Reading an antibody interface on a bacterial ATPase

Our target is an ATPase from the bacterial family Alcaligenaceae, possibly a single domain of the full protein.

Target sequence: MSVYIENVSALFILGHAGTGKTFLTNHFVASQRKSGHSWCVLDKDVVSEVWSGALLSAHGHDPNDRDSPFFKEAIRDLGYQGTLRIGRDQLELGTNVVFPAPWSRELASGALFSAAALNLPEHTRLGHVWLDLPIDVRKARIISRGDPRDQWKLDHWDDYVRGLKRPAAVSDGRVPVLDASLPIDEQITFLNNLAQGAS

The binder is an antibody Fv, starting from these chains: VH: EVQLQQSGAELVKPGASVKLSCKASGYTFTYYSMHWVKQRPGQGLEWIGLINPESGSAYYNEKFKTRATLTVDKSSSTAYMQLSSLTSEDSAVYYCARLVILKARIYFGVWGTGTTVTVSS VL: QIVLTQSPALMAASPGEKVTITCSVSSSVSSNGLHWYQQKSETSPKPWIYGASNLVSGVPIRFSGSGSGTSYSLTISSLEAEDAATYYCQQFSNLRTTFGGGTKLEIK

Backbone model:
Amino acid sequence: MSVYIENVSALFILGHAGTGKTFLTNHFVASQRKSGHSWCVLDKDVVSEVWSGALLSAHGHDPNDRDSPFFKEAIRDLGYQGTLRIGRDQLELGTNVVFPAPWSRELASGALFSAAALNLPEHTRLGHVWLDLPIDVRKARIISRGDPRDQWKLDHWDDYVRGLKRPAAVSDGRVPVLDASLPIDEQITFLNNLAQGAS
Amino acid sequence: EVQLQQSGAELVKPGASVKLSCKASGYTFTYYSMHWVKQRPGQGLEWIGLINPESGSAYYNEKFKTRATLTVDKSSSTAYMQLSSLTSEDSAVYYCARLVILKARIYFGVWGTGTTVTVSS
Amino acid sequence: QIVLTQSPALMAASPGEKVTITCSVSSSVSSNGLHWYQQKSETSPKPWIYGASNLVSGVPIRFSGSGSGTSYSLTISSLEAEDAATYYCQQFSNLRTTFGGGTKLEIK
Repeated sequence: MSVYIENVSALFILGHAGTGKTFLTNHFVASQRKSGHSWCVLDKDVVSEVWSGALLSAHGHDPNDRDSPFFKEAIRDLGYQGTLRIGRDQLELGTNVVFPAPWSRELASGALFSAAALNLPEHTRLGHVWLDLPIDVRKARIISRGDPRDQWKLDHWDDYVRGLKRPAAVSDGRVPVLDASLPIDEQITFLNNLAQGAS
Repeated sequence: EVQLQQSGAELVKPGASVKLSCKASGYTFTYYSMHWVKQRPGQGLEWIGLINPESGSAYYNEKFKTRATLTVDKSSSTAYMQLSSLTSEDSAVYYCARLVILKARIYFGVWGTGTTVTVSS
Repeated sequence: QIVLTQSPALMAASPGEKVTITCSVSSSVSSNGLHWYQQKSETSPKPWIYGASNLVSGVPIRFSGSGSGTSYSLTISSLEAEDAATYYCQQFSNLRTTFGGGTKLEIK
């Protein structure tokens, strides 16, 4: 008698604002569904949107604030924690999960490379990709989306850019890089190969 | 084909409100901000504001901030602009417009058909 | 806020003449964010030149754009009757965007 433990994957689609994480994620999941594979999209911003604005307002802050020390210290981690909690349940039920977000703190600490550190099921295959785009193209995409939550970045663009860091895990090759300027079909092919080959 | 179809002409009295519509087709409505532009007869183009259709959040030109309200209906891919406390200065053609991105340049590549608003006493 | 001043506000020229329209910007902007639109009577504006110097698909090659910083221009090398229109410059370097006052070009 053989009991197969279904392989489950958690794919982290990483990158700075304006790299098209959400757009790519949605097309990837649609492509996978056509091939008979189910993925649950757990976008940290979507998970936390309902309460992030309310918590900011309740503490007298701009509900669109995503860049202040208050947001980063008091609210940011709640969205990521809730996202991982849902992800654990989905993976335990045998559903693959894709996590489009920066994950900058978890990437820097190395937690993003350990299912145990993320409190995900032991047999979870972890995949990671860093979306890369020239800074001027990213600015144009951020403006084109027209999201007031990005207003601080646009008003302080030079300061924002000076604060950007390429993660060490990207520079040292632990996280593969995807050129987000490629045609969407080529990006999806890259992700499909990554999902099937899980490293 | 990307198209923005606007509602028909409006004749309104001073002090009233008007709500204009802009129905989008040919693209995923929530992926792009929707902009509104005013043009008075014989005059230039004046930006009113934008709305992000995904979040419903809007950003306004200060000149219009107290009288204009931008909203969307995601299910019908329709953007709306309500303008209140109308005066003769509000008699204009109102356009909706969507951005196009080419090699890091963004501009209004798609314009709606325009809605003429006439405020007369 | 960034103010765009177009010059002239109104001009007339004969077919075959070279026409230059200017757009002065109150503070320096990236040429990537400087655009031109053509508008004919009773129609919506049409994108014409983007990123200061790039022609939108279908725009005749007699049109060109140039400039940087605070000074930009649109040039028609040899005017044709169909070029009669109002031309607007636009800056779009942030969520906020502004337009020039327009230049109405008539055929003599």

The site centres on the target helix from D136 to R145, the following loop from G146 to R149, and the helical residues Q151, L154 and D155. Binder residues carry H: for the heavy chain or L: for the light chain, numbered sequentially along each, and target residues carry no prefix. Every structure and outcome here is a computational prediction, with no assay behind it. Each mutant is built on the working design, the best so far, and compared with it.

We begin in CDR-L3, where L:F92 rests against I143. Is the L:F92W mutant better, worse or a tie?

Prediction: far worse. The mutant has no reliable modelled placement on the target. Tryptophan's double ring may be too large for the space beside I143.

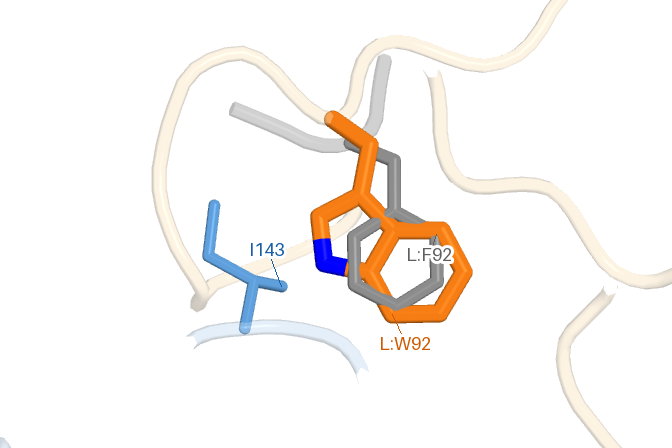
L:F92W beside I143, with the old side chain gray, the new one orange and target residues blue. These views use one predicted model apiece and draw its polar contacts as dashes; some don't hold up in repeat predictions, and the text doesn't count them.

H:S57 in CDR-H2 touches P148, while L:L95 lies against I143, G146, Q151 and L154. Do H:S57T and L:L95M together help or hurt binding?

Prediction: they hurt badly, leaving the binding geometry uncertain. Threonine adds a branch and methionine swaps a compact side chain for a flexible one, but we cannot tell which is responsible.

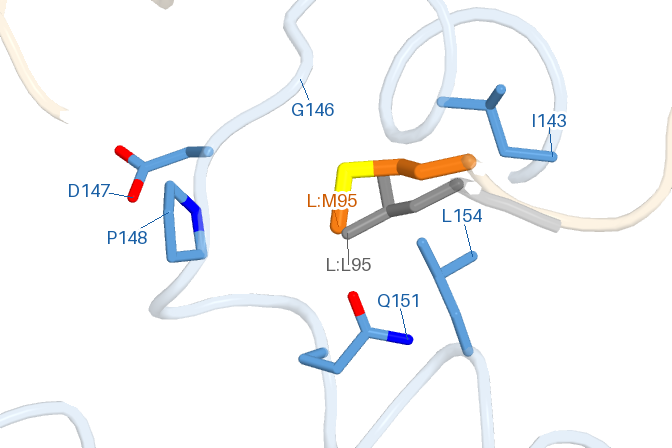
L:L95M among I143, G146, Q151 and L154.

L:S93 only grazes K139 and I143. Does L:S93V cost us anything in binding?

Prediction: yes, binding is lost, and the complex becomes uncertain. Such faint contacts explain little. Perhaps the loop accommodates a small, polar serine more easily than a branched valine.

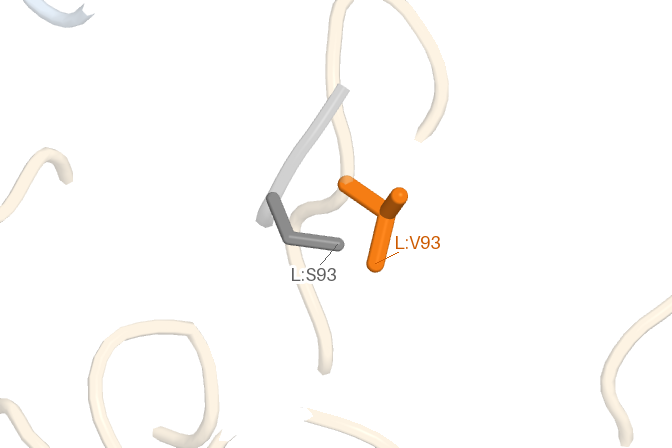
L:S93V, with no target residue near enough to be drawn.

Next door, L:N94 hydrogen-bonds to Q151 and D155. How would you rate L:N94I: better, worse or a tie?

Prediction: far worse, with no dependable docking. Isoleucine is similar in size to asparagine, but its side chain makes no hydrogen bonds, so it probably leaves two polar target residues without their partner.

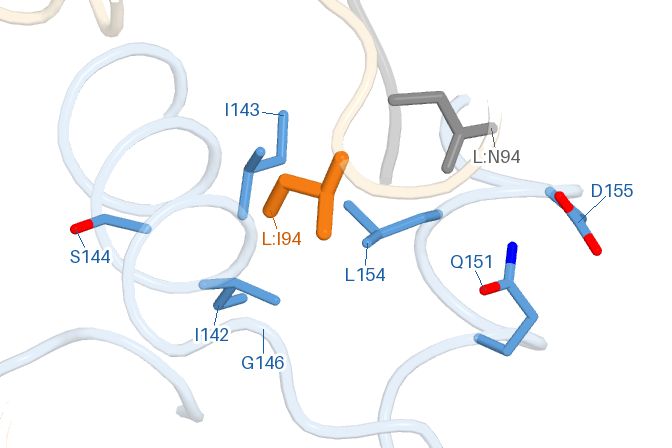
L:N94I near Q151, L154 and D155.

Now change both positions, the serine that skims K139 and I143 and the asparagine bonded to Q151 and D155. Does L:S93F with L:N94S help or hurt?

Prediction: it hurts, and the fit is again unresolved. Serine is polar but may be too short to replace the amide, while phenylalanine may crowd the loop. Either could account for the loss.

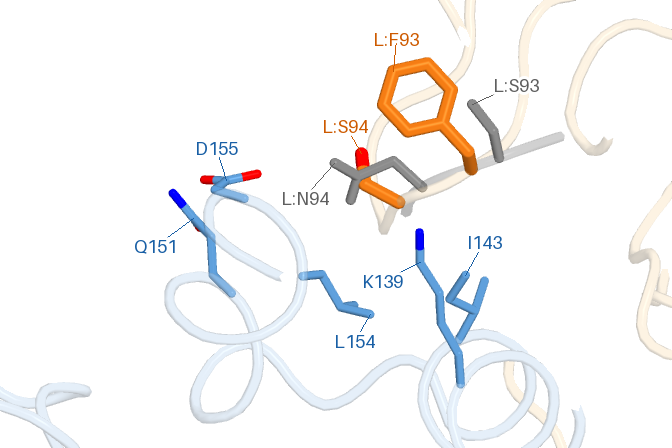
L:S93F and L:N94S near K139, I143, Q151 and D155.

In CDR-H2, H:L50 sits against G146. Is there a binding cost to H:L50N?

Prediction: yes, a large one, and no trustworthy complex emerges. Glycine has no side chain, so it offers a bare patch of backbone. Leucine likely covers that patch well, whereas a buried amide would need hydrogen-bond partners.

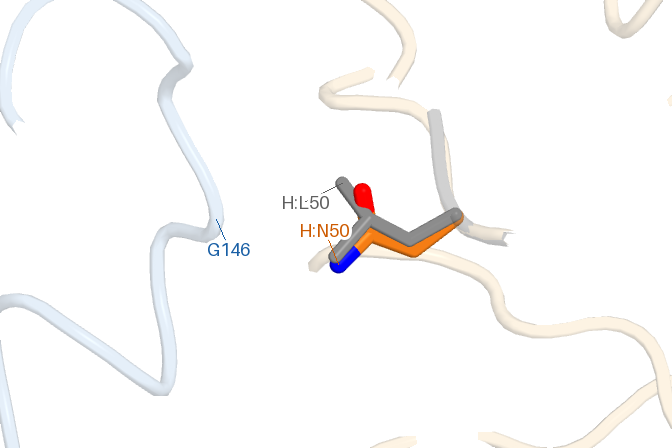
H:L50N beside G146.

L:R96 makes no lasting contact with the target. Is L:R96L better, worse or a tie?

Prediction: far worse, with the antibody's position left in doubt. Target contacts do not explain this. The arginine may support the shape of CDR-L3 or the pairing of the two chains.

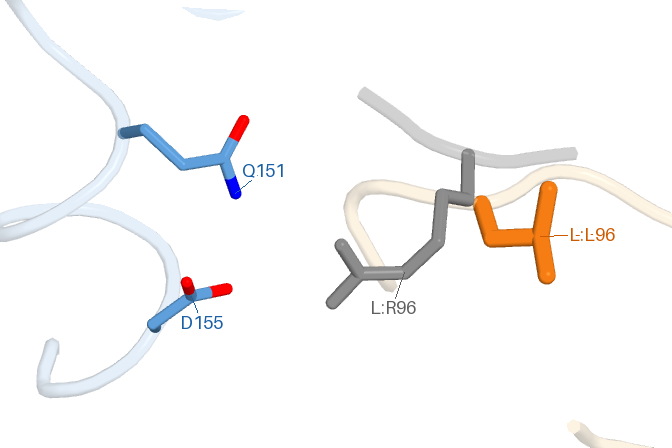
L:R96L, shown with Q151 and D155.

In CDR-H3, H:L99 presses against S144. Does H:L99Y help or hurt binding?

Prediction: it hurts greatly, and the mutant finds no convincing seat. This position lies close to the target helix, where a long, rigid aromatic side chain probably lacks room.

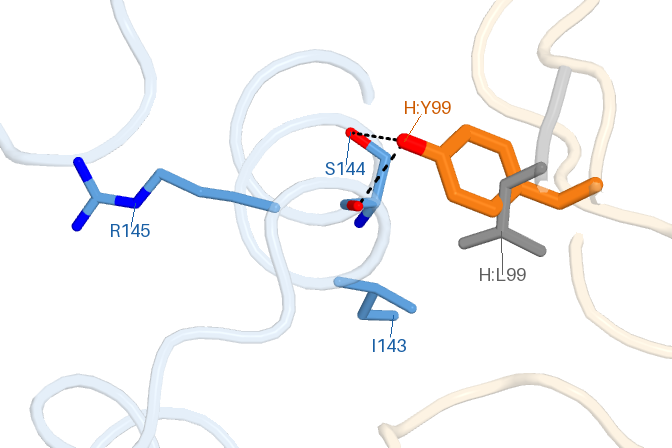
H:L99Y near I143, S144 and R145.

H:S33 in CDR-H1 shares a backbone-to-backbone hydrogen bond with S144 and makes another bond to that residue's backbone. L:S93 still just brushes K139 and I143. Do H:S33R and L:S93D cost us binding?

Prediction: yes, a great deal, and the arrangement is no longer well defined. Backbone bonding demands a close approach, which arginine could obstruct, though the new negative charge in CDR-L3 may also contribute. With none of these mutations kept, the working design is still the starting antibody.

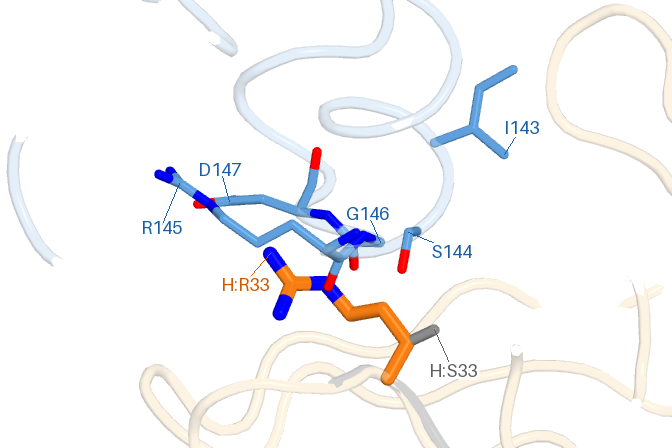
H:S33R near S144, R145 and G146.

Return to H:S57 and its contact with P148. Is H:S57R, on its own, better, worse or a tie?

Prediction: better. The arginine forms a salt bridge with E49, hydrogen-bonds to N64 and lies along P148 and R149. It also approaches the like charges of R66 and R149, and the hydrogen bond from H:Y31 to N26 drops out. Reaching partners too distant for serine apparently outweighs those costs. H:S57R enters the working design.

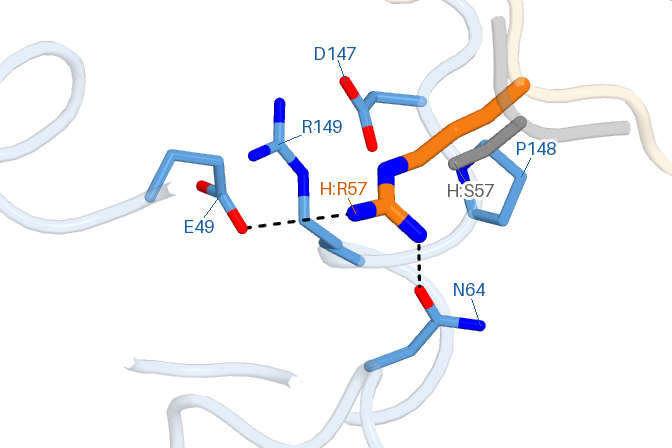
H:S57R with E49, N64, P148 and R149.

H:I106 in CDR-H3 leans on A140 and I143. Does H:I106P help or hurt?

Prediction: it helps. Proline touches the same two residues, so new partners do not explain the gain. Its ring restricts the backbone and may hold the loop in a suitable shape while keeping the contact nonpolar. H:I106P is carried forward.

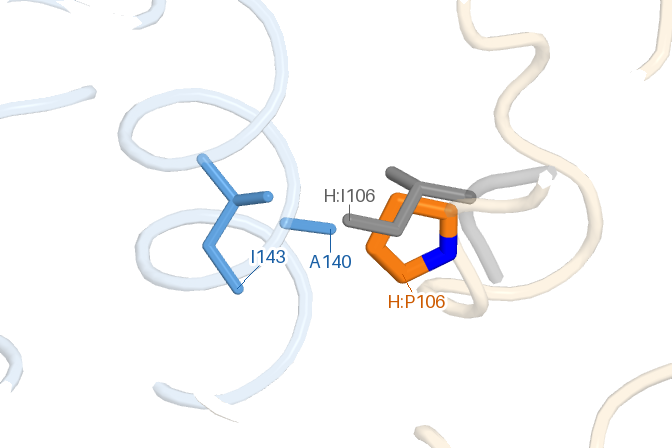
H:I106P against A140 and I143.

H:Y32 has only glancing contact with S144 and R145. Does H:Y32M cost us anything?

Prediction: no cost; binding holds at about the same level. Methionine settles against S144, but the added contact brings no clear benefit, suggesting some tolerance here. The working design keeps its tyrosine.

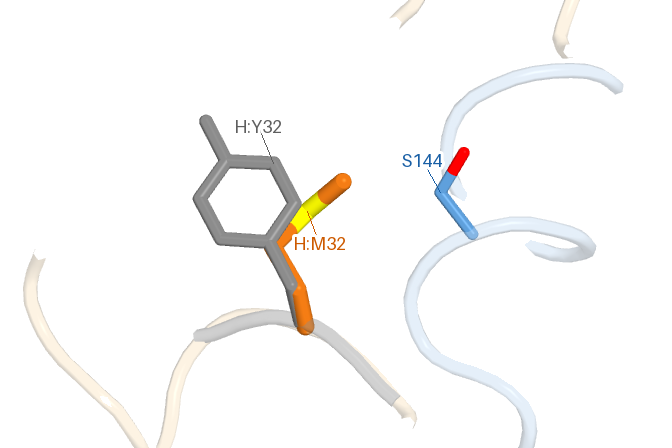
H:Y32M beside S144.

H:S33 still bonds to the backbone of S144, and H:L99 now contacts both I143 and S144. Is H:S33T with H:L99S better, worse or a tie?

Prediction: far worse, without a credible docked structure. Threonine's extra methyl could disturb the backbone bonding, or the shrinkage from leucine to serine could leave a gap. The pair does not let us separate these effects.

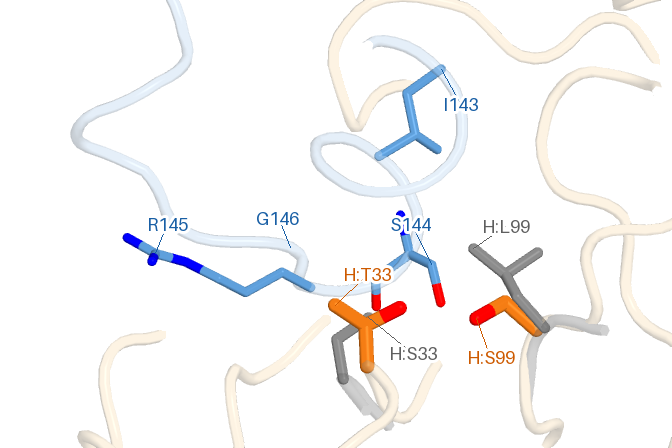
H:S33T and H:L99S near I143, S144, R145 and G146.

H:N52 hydrogen-bonds to the backbone of R145, and L:L95 meets G146, Q151 and L154. Do H:N52S and L:L95F help or hurt?

Prediction: neither. The serine touches and hydrogen-bonds to D147 instead, and the phenylalanine adds P148 to leucine's partners. H:S55 also bonds to D147, while H:S33 gains a backbone bond with R145 and contact with G146. More contacts need not mean stronger predicted binding, and one mutation may be offsetting the other. Neither is kept.

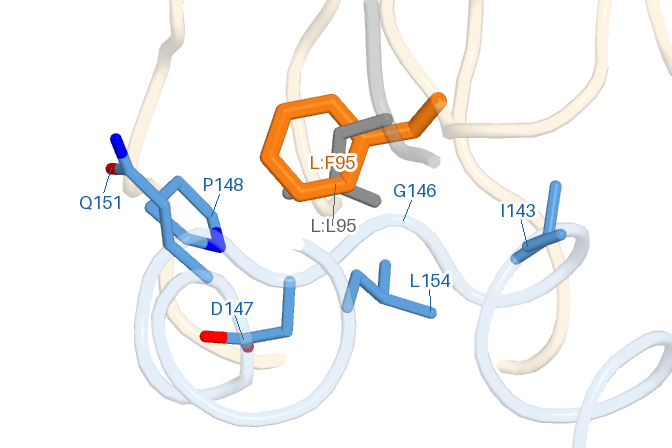
L:L95F among G146, P148, Q151 and L154.

H:L99 lies against I143 and S144, and L:F92 against I143. Do H:L99T and L:F92L together cost us binding?

Prediction: no, they gain binding. Threonine stays against S144 and adds a hydrogen bond to it, while leucine keeps the contact with I143. H:S33 picks up a backbone bond with R145 and touches G146, and L:L95 reaches D147. Two smaller side chains may let the helix end settle more snugly, though neither can be credited alone. Both join the working design.

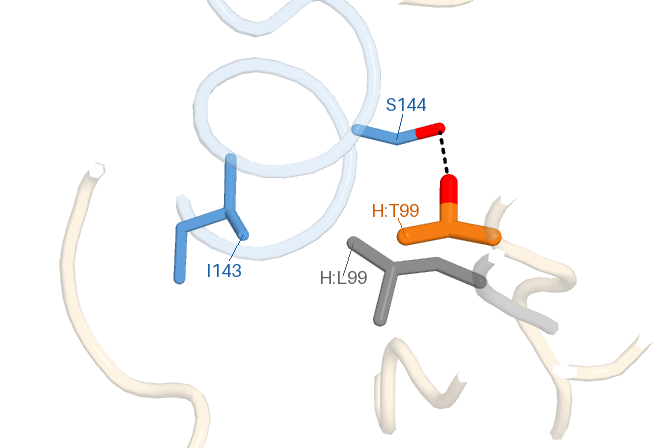
H:L99T beside I143 and S144.

This mutant is the best overall. It carries H:S57R, H:L99T, H:I106P and L:F92L, has a confidently modelled interface, and is predicted to bind far better than the start.

Final sequences: VH: EVQLQQSGAELVKPGASVKLSCKASGYTFTYYSMHWVKQRPGQGLEWIGLINPESGRAYYNEKFKTRATLTVDKSSSTAYMQLSSLTSEDSAVYYCARTVILKARPYFGVWGTGTTVTVSS VL: QIVLTQSPALMAASPGEKVTITCSVSSSVSSNGLHWYQQKSETSPKPWIYGASNLVSGVPIRFSGSGSGTSYSLTISSLEAEDAATYYCQQLSNLRTTFGGGTKLEIK

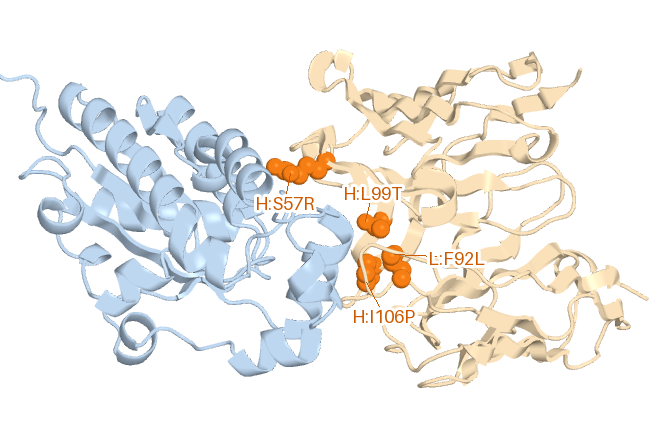
The whole final complex, with the target pale blue, the binder pale orange and side chains that differ from the start as orange spheres.

So what does this target want from a binder? The predictions favor a close fit around I143 to G146. That means a small serine at H:33 where the backbones bond, leucine at H:50 over G146, and modest nonpolar side chains along the helix: proline at H:106, and leucine at L:92 in combination with a hydrogen-bonding threonine at H:99. Also present, though never varied, are H:I101 and H:A104 along the helix and H:Y31, which contacts F23 and again bonds to N26 in the final model.

Farther out, the predictions favor polar side chains with enough reach: arginine at H:57 for E49 and N64, and asparagine at L:94 for D155. The target's loop and L154 are met by a polar residue at H:52 and a hydrophobic one at L:95, where asparagine with leucine and serine with phenylalanine do about equally well.

The predictions argue against tryptophan at L:92, tyrosine at H:99, a polar amide at H:50 and a hydrocarbon at L:94. They also favor leaving L:S93 and L:R96 alone, although these have little or no contact with the target.